Mutations in a minibinder against a BrnT family toxin

The target was a BrnT family toxin from Pseudomonadota.

Target sequence: MTSPLLTWDEDKNLSNQRKHGLSFEIAARVFIDPFHLSVQDRIEDGEQRWQTVGQIDGLAVVLVAHTFTEEGPLDEPVEVIRIISARPATRKERKRYEEG

Starting binder sequence: SPEEAKQRAVAQLLRDFSPLEKRAEELLALSDSPEISADLAYVIKHIRDFKAILRAGGVSFQVVSRYQTIVKNVADYLEAKHAEILRQKAAANQ

Here is the predicted structure of the unmutated complex.
Amino acid sequence: MTSPLLTWDEDKNLSNQRKHGLSFEIAARVFIDPFHLSVQDRIEDGEQRWQTVGQIDGLAVVLVAHTFTEEGPLDEPVEVIRIISARPATRKERKRYEEG
Amino acid sequence: SPEEAKQRAVAQLLRDFSPLEKRAEELLALSDSPEISADLAYVIKHIRDFKAILRAGGVSFQVVSRYQTIVKNVADYLEAKHAEILRQKAAANQ
């Protein structure tokens, strides 16, 4: 049983709600979609940057931009995901998600 | 050979998806929640689609790798759904 810690900047959460109508609390549910698709986008400033596409509770397919890090002792590291932004998936992104 | 390794992985995926499909069907029969039932029906549909894709052949290593991840995620997801069903049944009995 390994569940990553989810974290985010609250100011970015509020900005994302204004821009996209989607809170990070709701967007985080993408990680419990068993069909989610995660692709490493780039490394920026020493951080791994990821895009995860998934469906939220039968709602629209969303794209979540986030980091991934491992923290804590080397023999018991904790996975940490920091959500940067979340928005509805584009048609191309939805097609990739659906095609498997 | 790489092709032989891919074909072994495809066969293993088919063996792994079948019990997950059956598990999802069992949980669907147990659920009294329209929301949980819709989630389980969605999982069953996708597993059946994935098995059909695997049986048709010609899948890439990228597809194999994705499906291996999905097998693990679905297993965890179904047990979380089972726990949710049991919590709802316990609450209904109070």
């Amino acid at each position: 049983m390994t569940s990553p810690l989810l974290t985010w900047d609250e100011d970015k959460n509020l900005s994302n709600q204004r821009k996209h109508g989607l809170s990070f609390e709701i967007a985080a549910r993408v990680f419990i979609d068993p069909f989610h698709l995660s692709v490493q986008d780039r490394i920026e400033d020493g951080e791994q940057r990821w895009q995860t596409v998934g469906q939220i509770d039968g709602l629209a397919v969303v794209l979540v931009a986030h980091t991934f890090t491992e923290e804590g002792p080397l023999d018991e590291p904790v996975e940490v995901i920091r959500i940067i932004s979340a928005r509805p998936a584009t048609r191309k992104e939805r097609k990739r998600y659906e095609e498997g | 050979s790489p092709e032989e390794a891919k074909q072994r992985a495809v066969a293993q995926l088919l063996r792994d998806f079948s019990p997950l499909e059956k598990r999802a069907e069992e949980l669907l029969a147990l659920s009294d929640s329209p929301e949980i039932s819709a989630d389980l029906a969605y999982v069953i549909k996708h597993i059946r689609d994935f098995k059909a894709i695997l049986r048709a052949g010609g899948v890439s290593f990228q597809v194999v790798s994705r499906y291996q991840t999905i097998v693990k995620n679905v297993a965890d997801y179904l047990e979380a759904k089972h726990a949710e069903i049991l919590r709802q049944k316990a609450a209904a009995n109070q």

All structures and binding outcomes described here were computational predictions, and none was measured.

Step 1 introduced Y67F and V74S into the binder's third helix, and predicted affinity fell. V74 had rested against the target's P34 and F35, while Y67 had no steady partner. The variant could not be placed reliably on the target. A small polar serine probably covered those nonpolar rings poorly, although the mutations were not tested separately. The starting design remained the current lead.

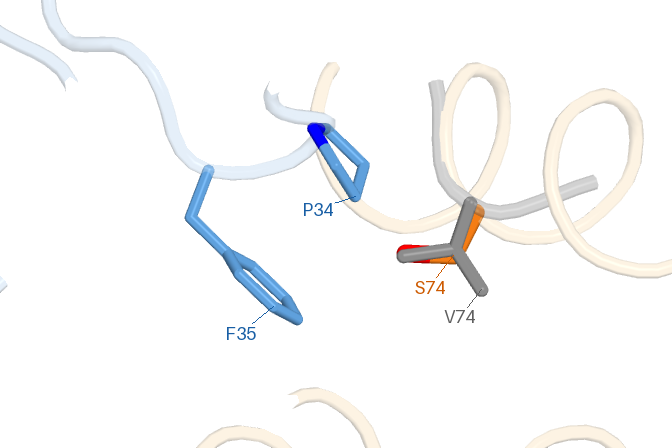
V74S beside target P34 and F35, with the old side chain in gray, the new one in orange and target residues in blue. Dashes in these pictures mark polar contacts in a single prediction; some don't hold up in repeat predictions, and the text doesn't count them.

Step 2 paired H46W in helix 2 with R66Y in helix 3, and the pair was predicted to be deleterious. H46 had touched target F35. R66 had hydrogen-bonded to the target backbone at F35 and Y97 and lain against L37 and G100. No dependable binding mode emerged afterwards, perhaps because the bulky rings fitted poorly or could not replace the arginine's bonds. Neither mutation was kept.

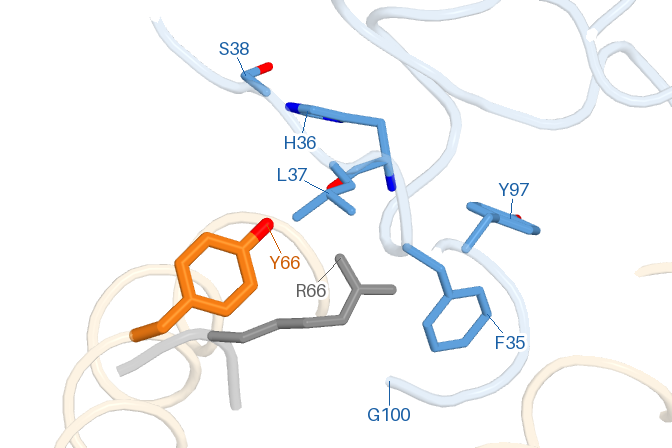
R66Y, overlaid on the earlier design's pose, with target F35, H36, L37, S38, Y97 and G100.

Step 3 made R66N alone, and predicted affinity was lower than for the starting design. The binder's position became uncertain. Asparagine is much shorter than arginine and, in this background, may have given up the bonds to the backbone of target F35 and Y97 without compensation. The current lead did not change.

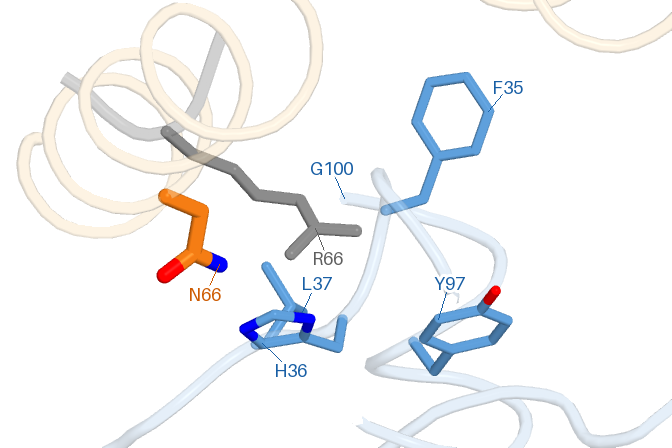
R66N with target F35, H36, L37, Y97 and G100.

Step 4 combined R66N with A38R in helix 2, and predicted affinity rose. N66 retained only the contact with target L37, but the binder's H46, F50 and I53 now met the target's Y97, G100 and E99, respectively. Comparison with step 3 showed that A38R made the difference, yet neither alanine nor arginine at position 38 touched the target steadily, so the contacts did not explain how. Both mutations entered the current lead.

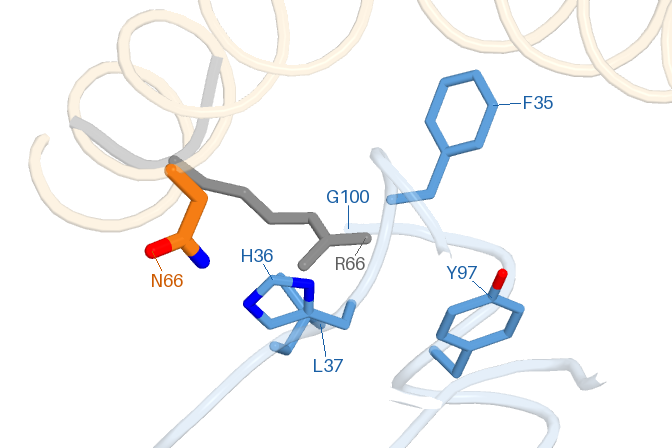
R66N in the step 4 variant, with target F35, H36, L37, Y97 and G100.

In step 5, I53R in helix 2 and N73F in helix 3 decreased predicted affinity sharply. I53 had leaned on target E99 and N73 had packed against P34 and bonded to its backbone, whereas the variant had no well-defined placement. Phenylalanine's side chain cannot make that bond, but replacing the compact isoleucine could have mattered as much. The pair was dropped.

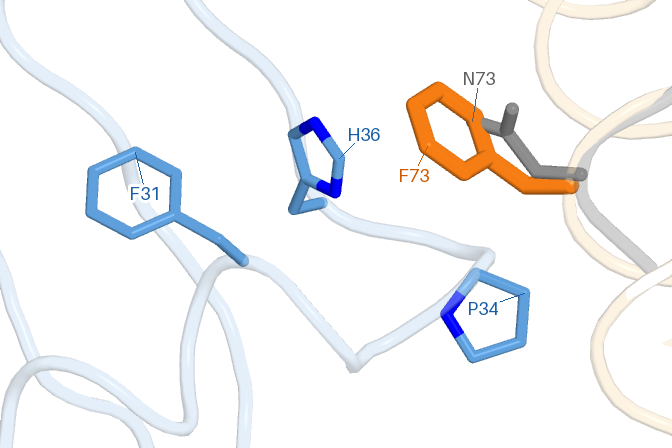
N73F, overlaid on the earlier design's pose, with target F31, P34 and H36.

Step 6 tested Y77M in helix 3, and the modelled interaction became much weaker. The tyrosine had covered target I32 and P34, and without it no reliable complex was predicted. Aromatic rings often stack well against proline, and a flexible methionine presumably could not supply the same flat surface. Y77 stayed.

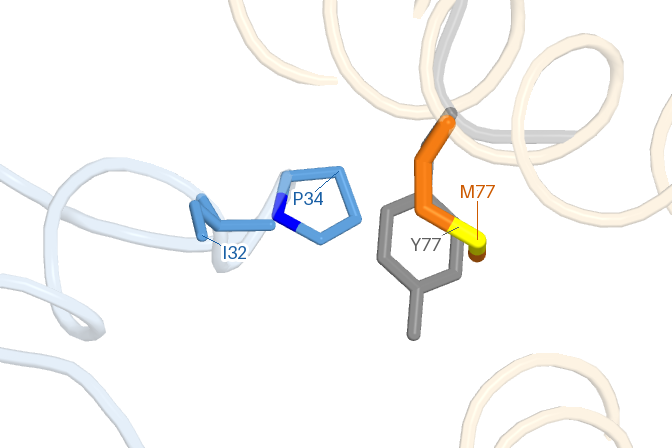
Y77M, overlaid on the earlier design's pose, with target I32 and P34.

Step 7 placed H46V and I53N in helix 2, and predicted affinity fell steeply. H46 had contacted target F35 and Y97, and I53 had contacted E99. The variant's binding mode was unresolved. Valine may have been too short to reach the aromatic pair, and both new residues are relatively poor helix formers, but the loss could not be assigned to either one. Both were discarded.

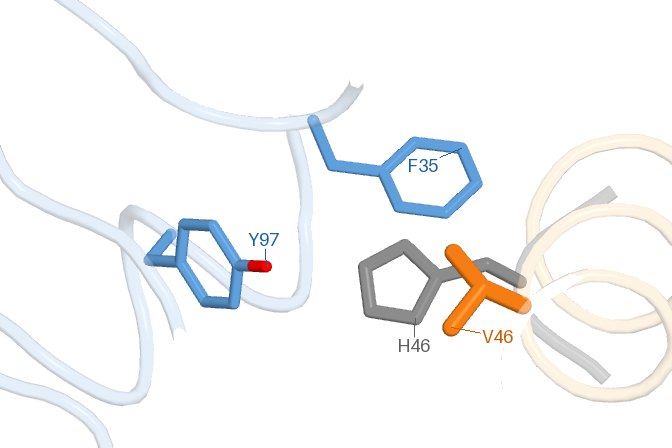
H46V with target F35 and Y97.

Step 8 made H46K, which was predicted to be beneficial. The lysine still lay against target F35, and it exchanged the histidine's packing against Y97 for a hydrogen bond to the backbone of E98. Its advantage plausibly came from combining a nonpolar stem, suited to the ring, with an amino group able to reach a backbone carbonyl. K46 joined the current lead.

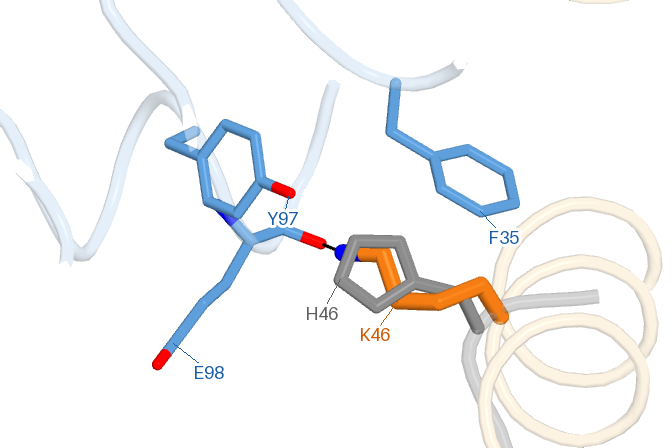
H46K with target F35, Y97 and E98.

Step 9 brought together Y42L in helix 2 and N73D, and predicted affinity decreased. Y42 had packed against target F35 and Q55 and hydrogen-bonded to Q55 and Y97, whereas L42 touched only G58. D73 met P34 as the asparagine had. The binder's K46 gained packing against Y97 but lost its bond to E98. The lost bonds or the added negative charge could have been responsible, and neither mutation was retained.

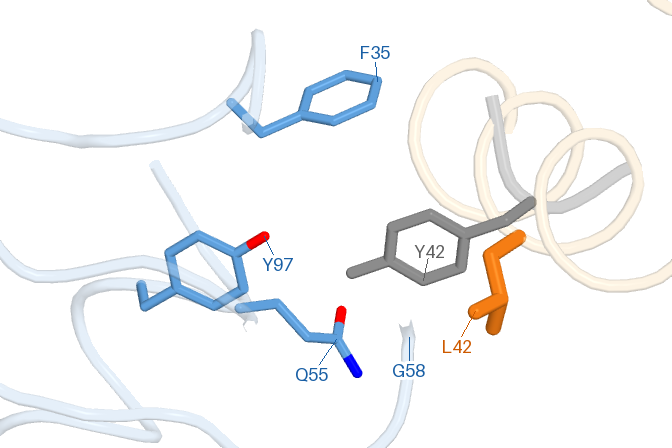
Y42L with target F35, Q55, G58 and Y97.

With N66T in step 10, predicted affinity was much lower. In the current lead, N66 sat against target L37 and hydrogen-bonded to the backbone of G100, while threonine only grazed them. Although also polar, threonine is shorter and branches close to the helix, which probably left its hydroxyl out of reach. N66 was kept.

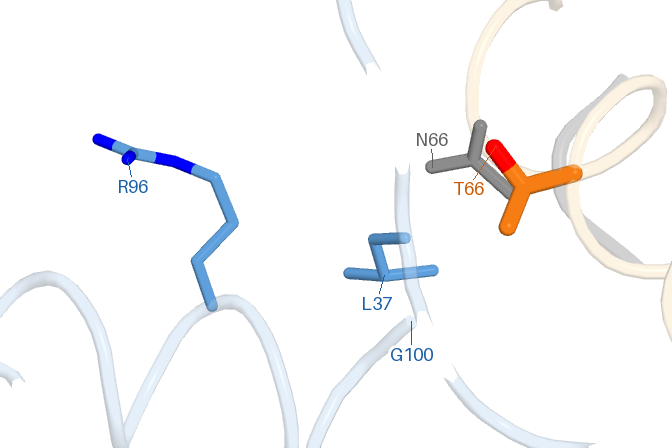
N66T with target L37, R96 and G100.

Step 11, P2A at the start of helix 1, was predicted to be neutral. Neither proline nor alanine made lasting contact with the target, consistent with a position outside the interface. The mutation was not carried forward.

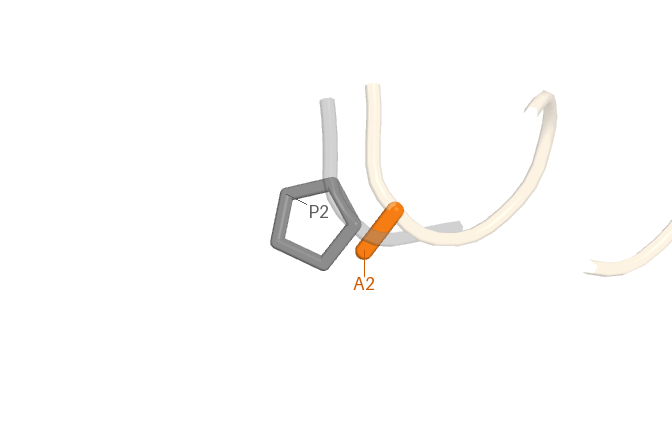
P2A, with no target residue near enough to be drawn.

Step 12 introduced F50R in helix 2, and the modelled interaction got stronger. F50 had touched target F35 and G100. The arginine preserved the F35 contact and added a hydrogen bond to the backbone of Y97. Nearby, the binder's K46 switched its bonding from target E98 to Q55 and Y97, while its Y42 gave up F35 and the bond to Q55 and settled against G58. As at position 46, a long side chain with a hydrogen-donating tip seemed to suit an aromatic ring bordered by polar groups. R50 became part of the current lead.

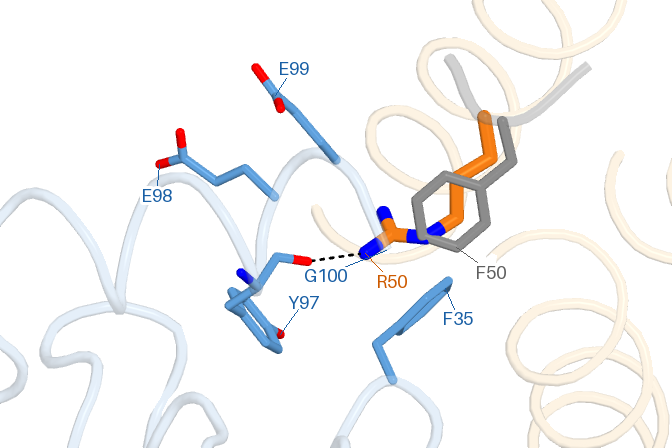
F50R with target F35, Y97, E98, E99 and G100.

Step 13 combined R50H with N73Y and was predicted to be strongly deleterious. H50 still touched target F35 but lacked the bond to the Y97 backbone, and the binder's K46 lost its bonds to Q55 and Y97. Y73 reached target H36 as well as P34, and the binder's Y42 moved from G58 back to Q55 and Y97. These gains apparently did not offset the disrupted bonding around positions 46 and 50, although Y73 may have carried its own cost. The current lead stood.

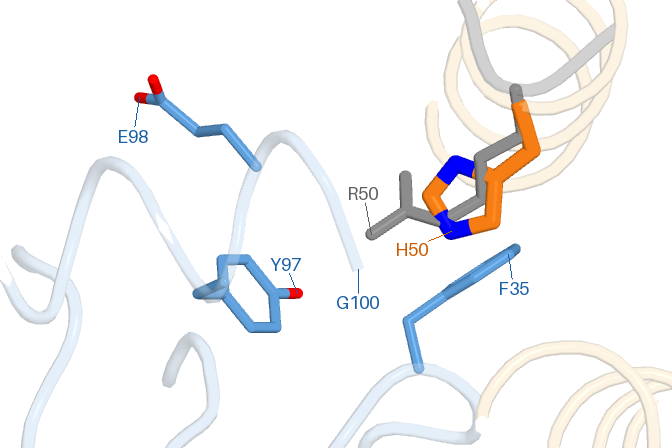
R50H with target F35, Y97, E98 and G100.

In step 14, R50E came with V63Y in helix 3, and predicted affinity fell a long way. No trustworthy placement remained. Glutamate cannot donate the bond that R50 made to the backbone of target Y97, and it may have been repelled by E98 and E99. V63 had only brushed target E99 and G100, so a tyrosine there might also have caused crowding. The variant was set aside.

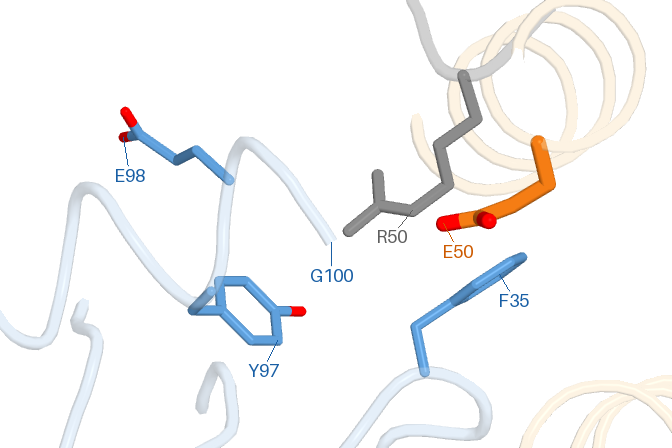
R50E with target F35, Y97, E98 and G100.

Step 15 made K46W and R50Y, and the modelled interaction was far weaker. Both original side chains had lain against target F35, with K46 bonding to Q55 and Y97 and R50 to the Y97 backbone. The variant had no clear binding mode. Rigid rings probably could not reproduce that mix of packing and hydrogen bonding, even beside an aromatic target residue. K46 and R50 remained.

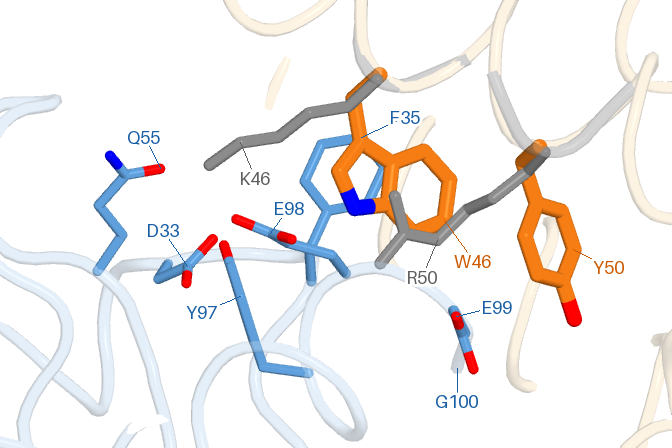
K46W and R50Y, overlaid on the earlier design's pose, with target D33, F35, Q55 and Y97 through G100.

Step 16 changed helix 2 with D39L and Y42N, and predicted affinity increased. D39 had lacked a steady partner, whereas L39 rested against target D57. N42 replaced the tyrosine's packing against G58 with a hydrogen bond to its backbone. The binder's R38, present since step 4, now bonded to the backbone of D57 and touched L59. Removing a negative charge near D57 and shortening residue 42 may both have helped the helix fit this target loop. Their contributions were not separated, and both passed into the current lead.

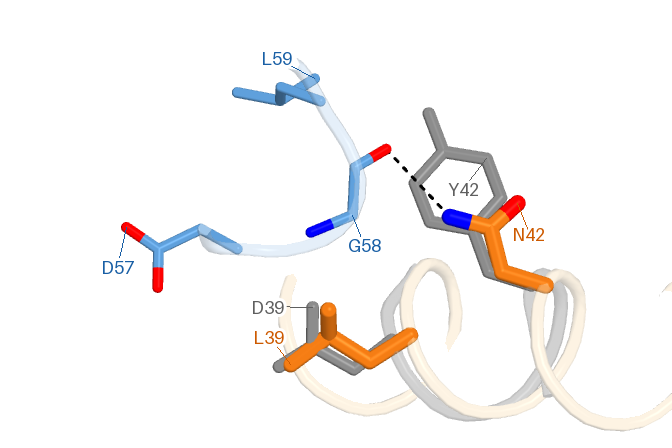
Y42N and D39L with target D57, G58 and L59.

Step 17 put I70M and N73W into helix 3, and predicted affinity was essentially unchanged. M70 kept the isoleucine's contact with target F35 and added L37, while W73 kept P34 and added M1 and H36. Touching more of the target thus brought no clear predicted benefit, though opposing effects could have cancelled. The pair was not adopted.

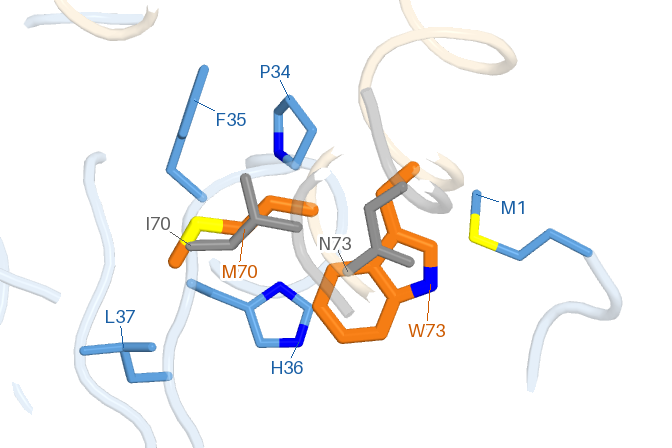
I70M and N73W with target M1, P34, F35, H36 and L37.

Step 18 tried I47S in helix 2, which left predicted affinity about the same. Isoleucine and serine each made only glancing contact with target F35, suggesting that this position contributed little to the interface. The current lead retained I47.

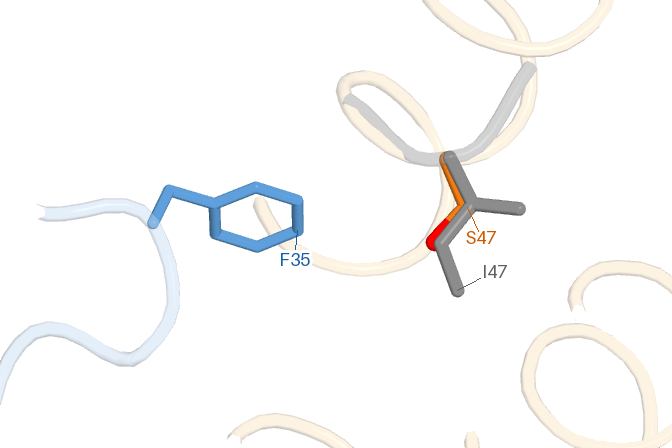
I47S with target F35.

Step 19 made N73L, and predicted affinity fell. Leucine lay against target P34 just as asparagine had, so the contacts did not account for the loss. N73 was retained.

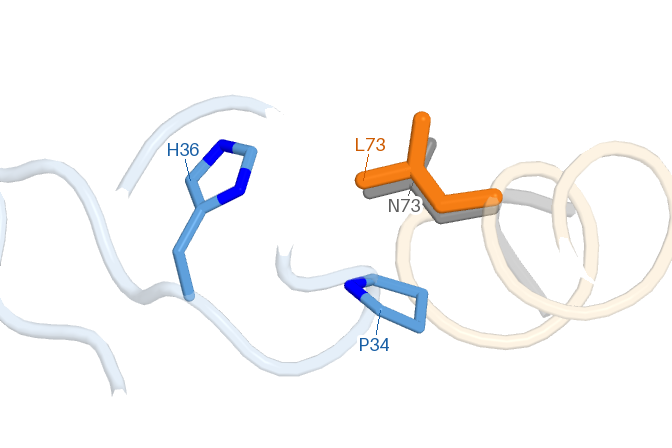
N73L with target P34 and H36.

The best design overall came from step 16. It carried A38R, D39L, Y42N, H46K, F50R and R66N, and its predicted affinity was far higher than that of the starting design, with a confidently modelled interface.

Final binder sequence: SPEEAKQRAVAQLLRDFSPLEKRAEELLALSDSPEISRLLANVIKKIRDRKAILRAGGVSFQVVSNYQTIVKNVADYLEAKHAEILRQKAAANQ

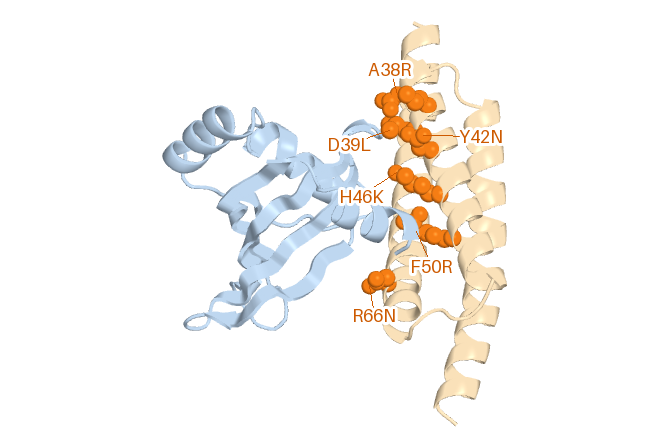
The whole final complex, with the target in pale blue, the binder in pale orange and side chains that differ from the start as orange spheres.

The predictions favored a binder that used helices 2 and 3 to surround the target's P34 and F35. Nonpolar V43, I70 and V74 covered F35, while V74, N73 and an aromatic Y77 met P34. At binder positions 46 and 50, long, positively charged side chains did best, with lysine and arginine lying against F35 while hydrogen-bonding to target Y97 and, for the lysine, Q55.

Around that center, the predictions favored hydrogen bonds to the target backbone. The binder's R38 and N42 bonded to D57 and G58, accompanied by a nonpolar L39. Its N66 and Y67 bonded to G100 and E99, with I53 packed alongside, although N66 was favored only in designs that also had R38.

Single mutations argued against methionine at binder position 77, threonine at 66 and leucine at 73. Paired mutations argued, less directly, against tryptophan or valine at 46, against histidine, glutamate or tyrosine in place of R50, and against serine at 74. Extra bulk at 70 and 73 offered no predicted gain. What the predictions favored was an intact nonpolar cover over P34 and F35, bordered by hydrogen-bond donors of a length that matched the target's backbone.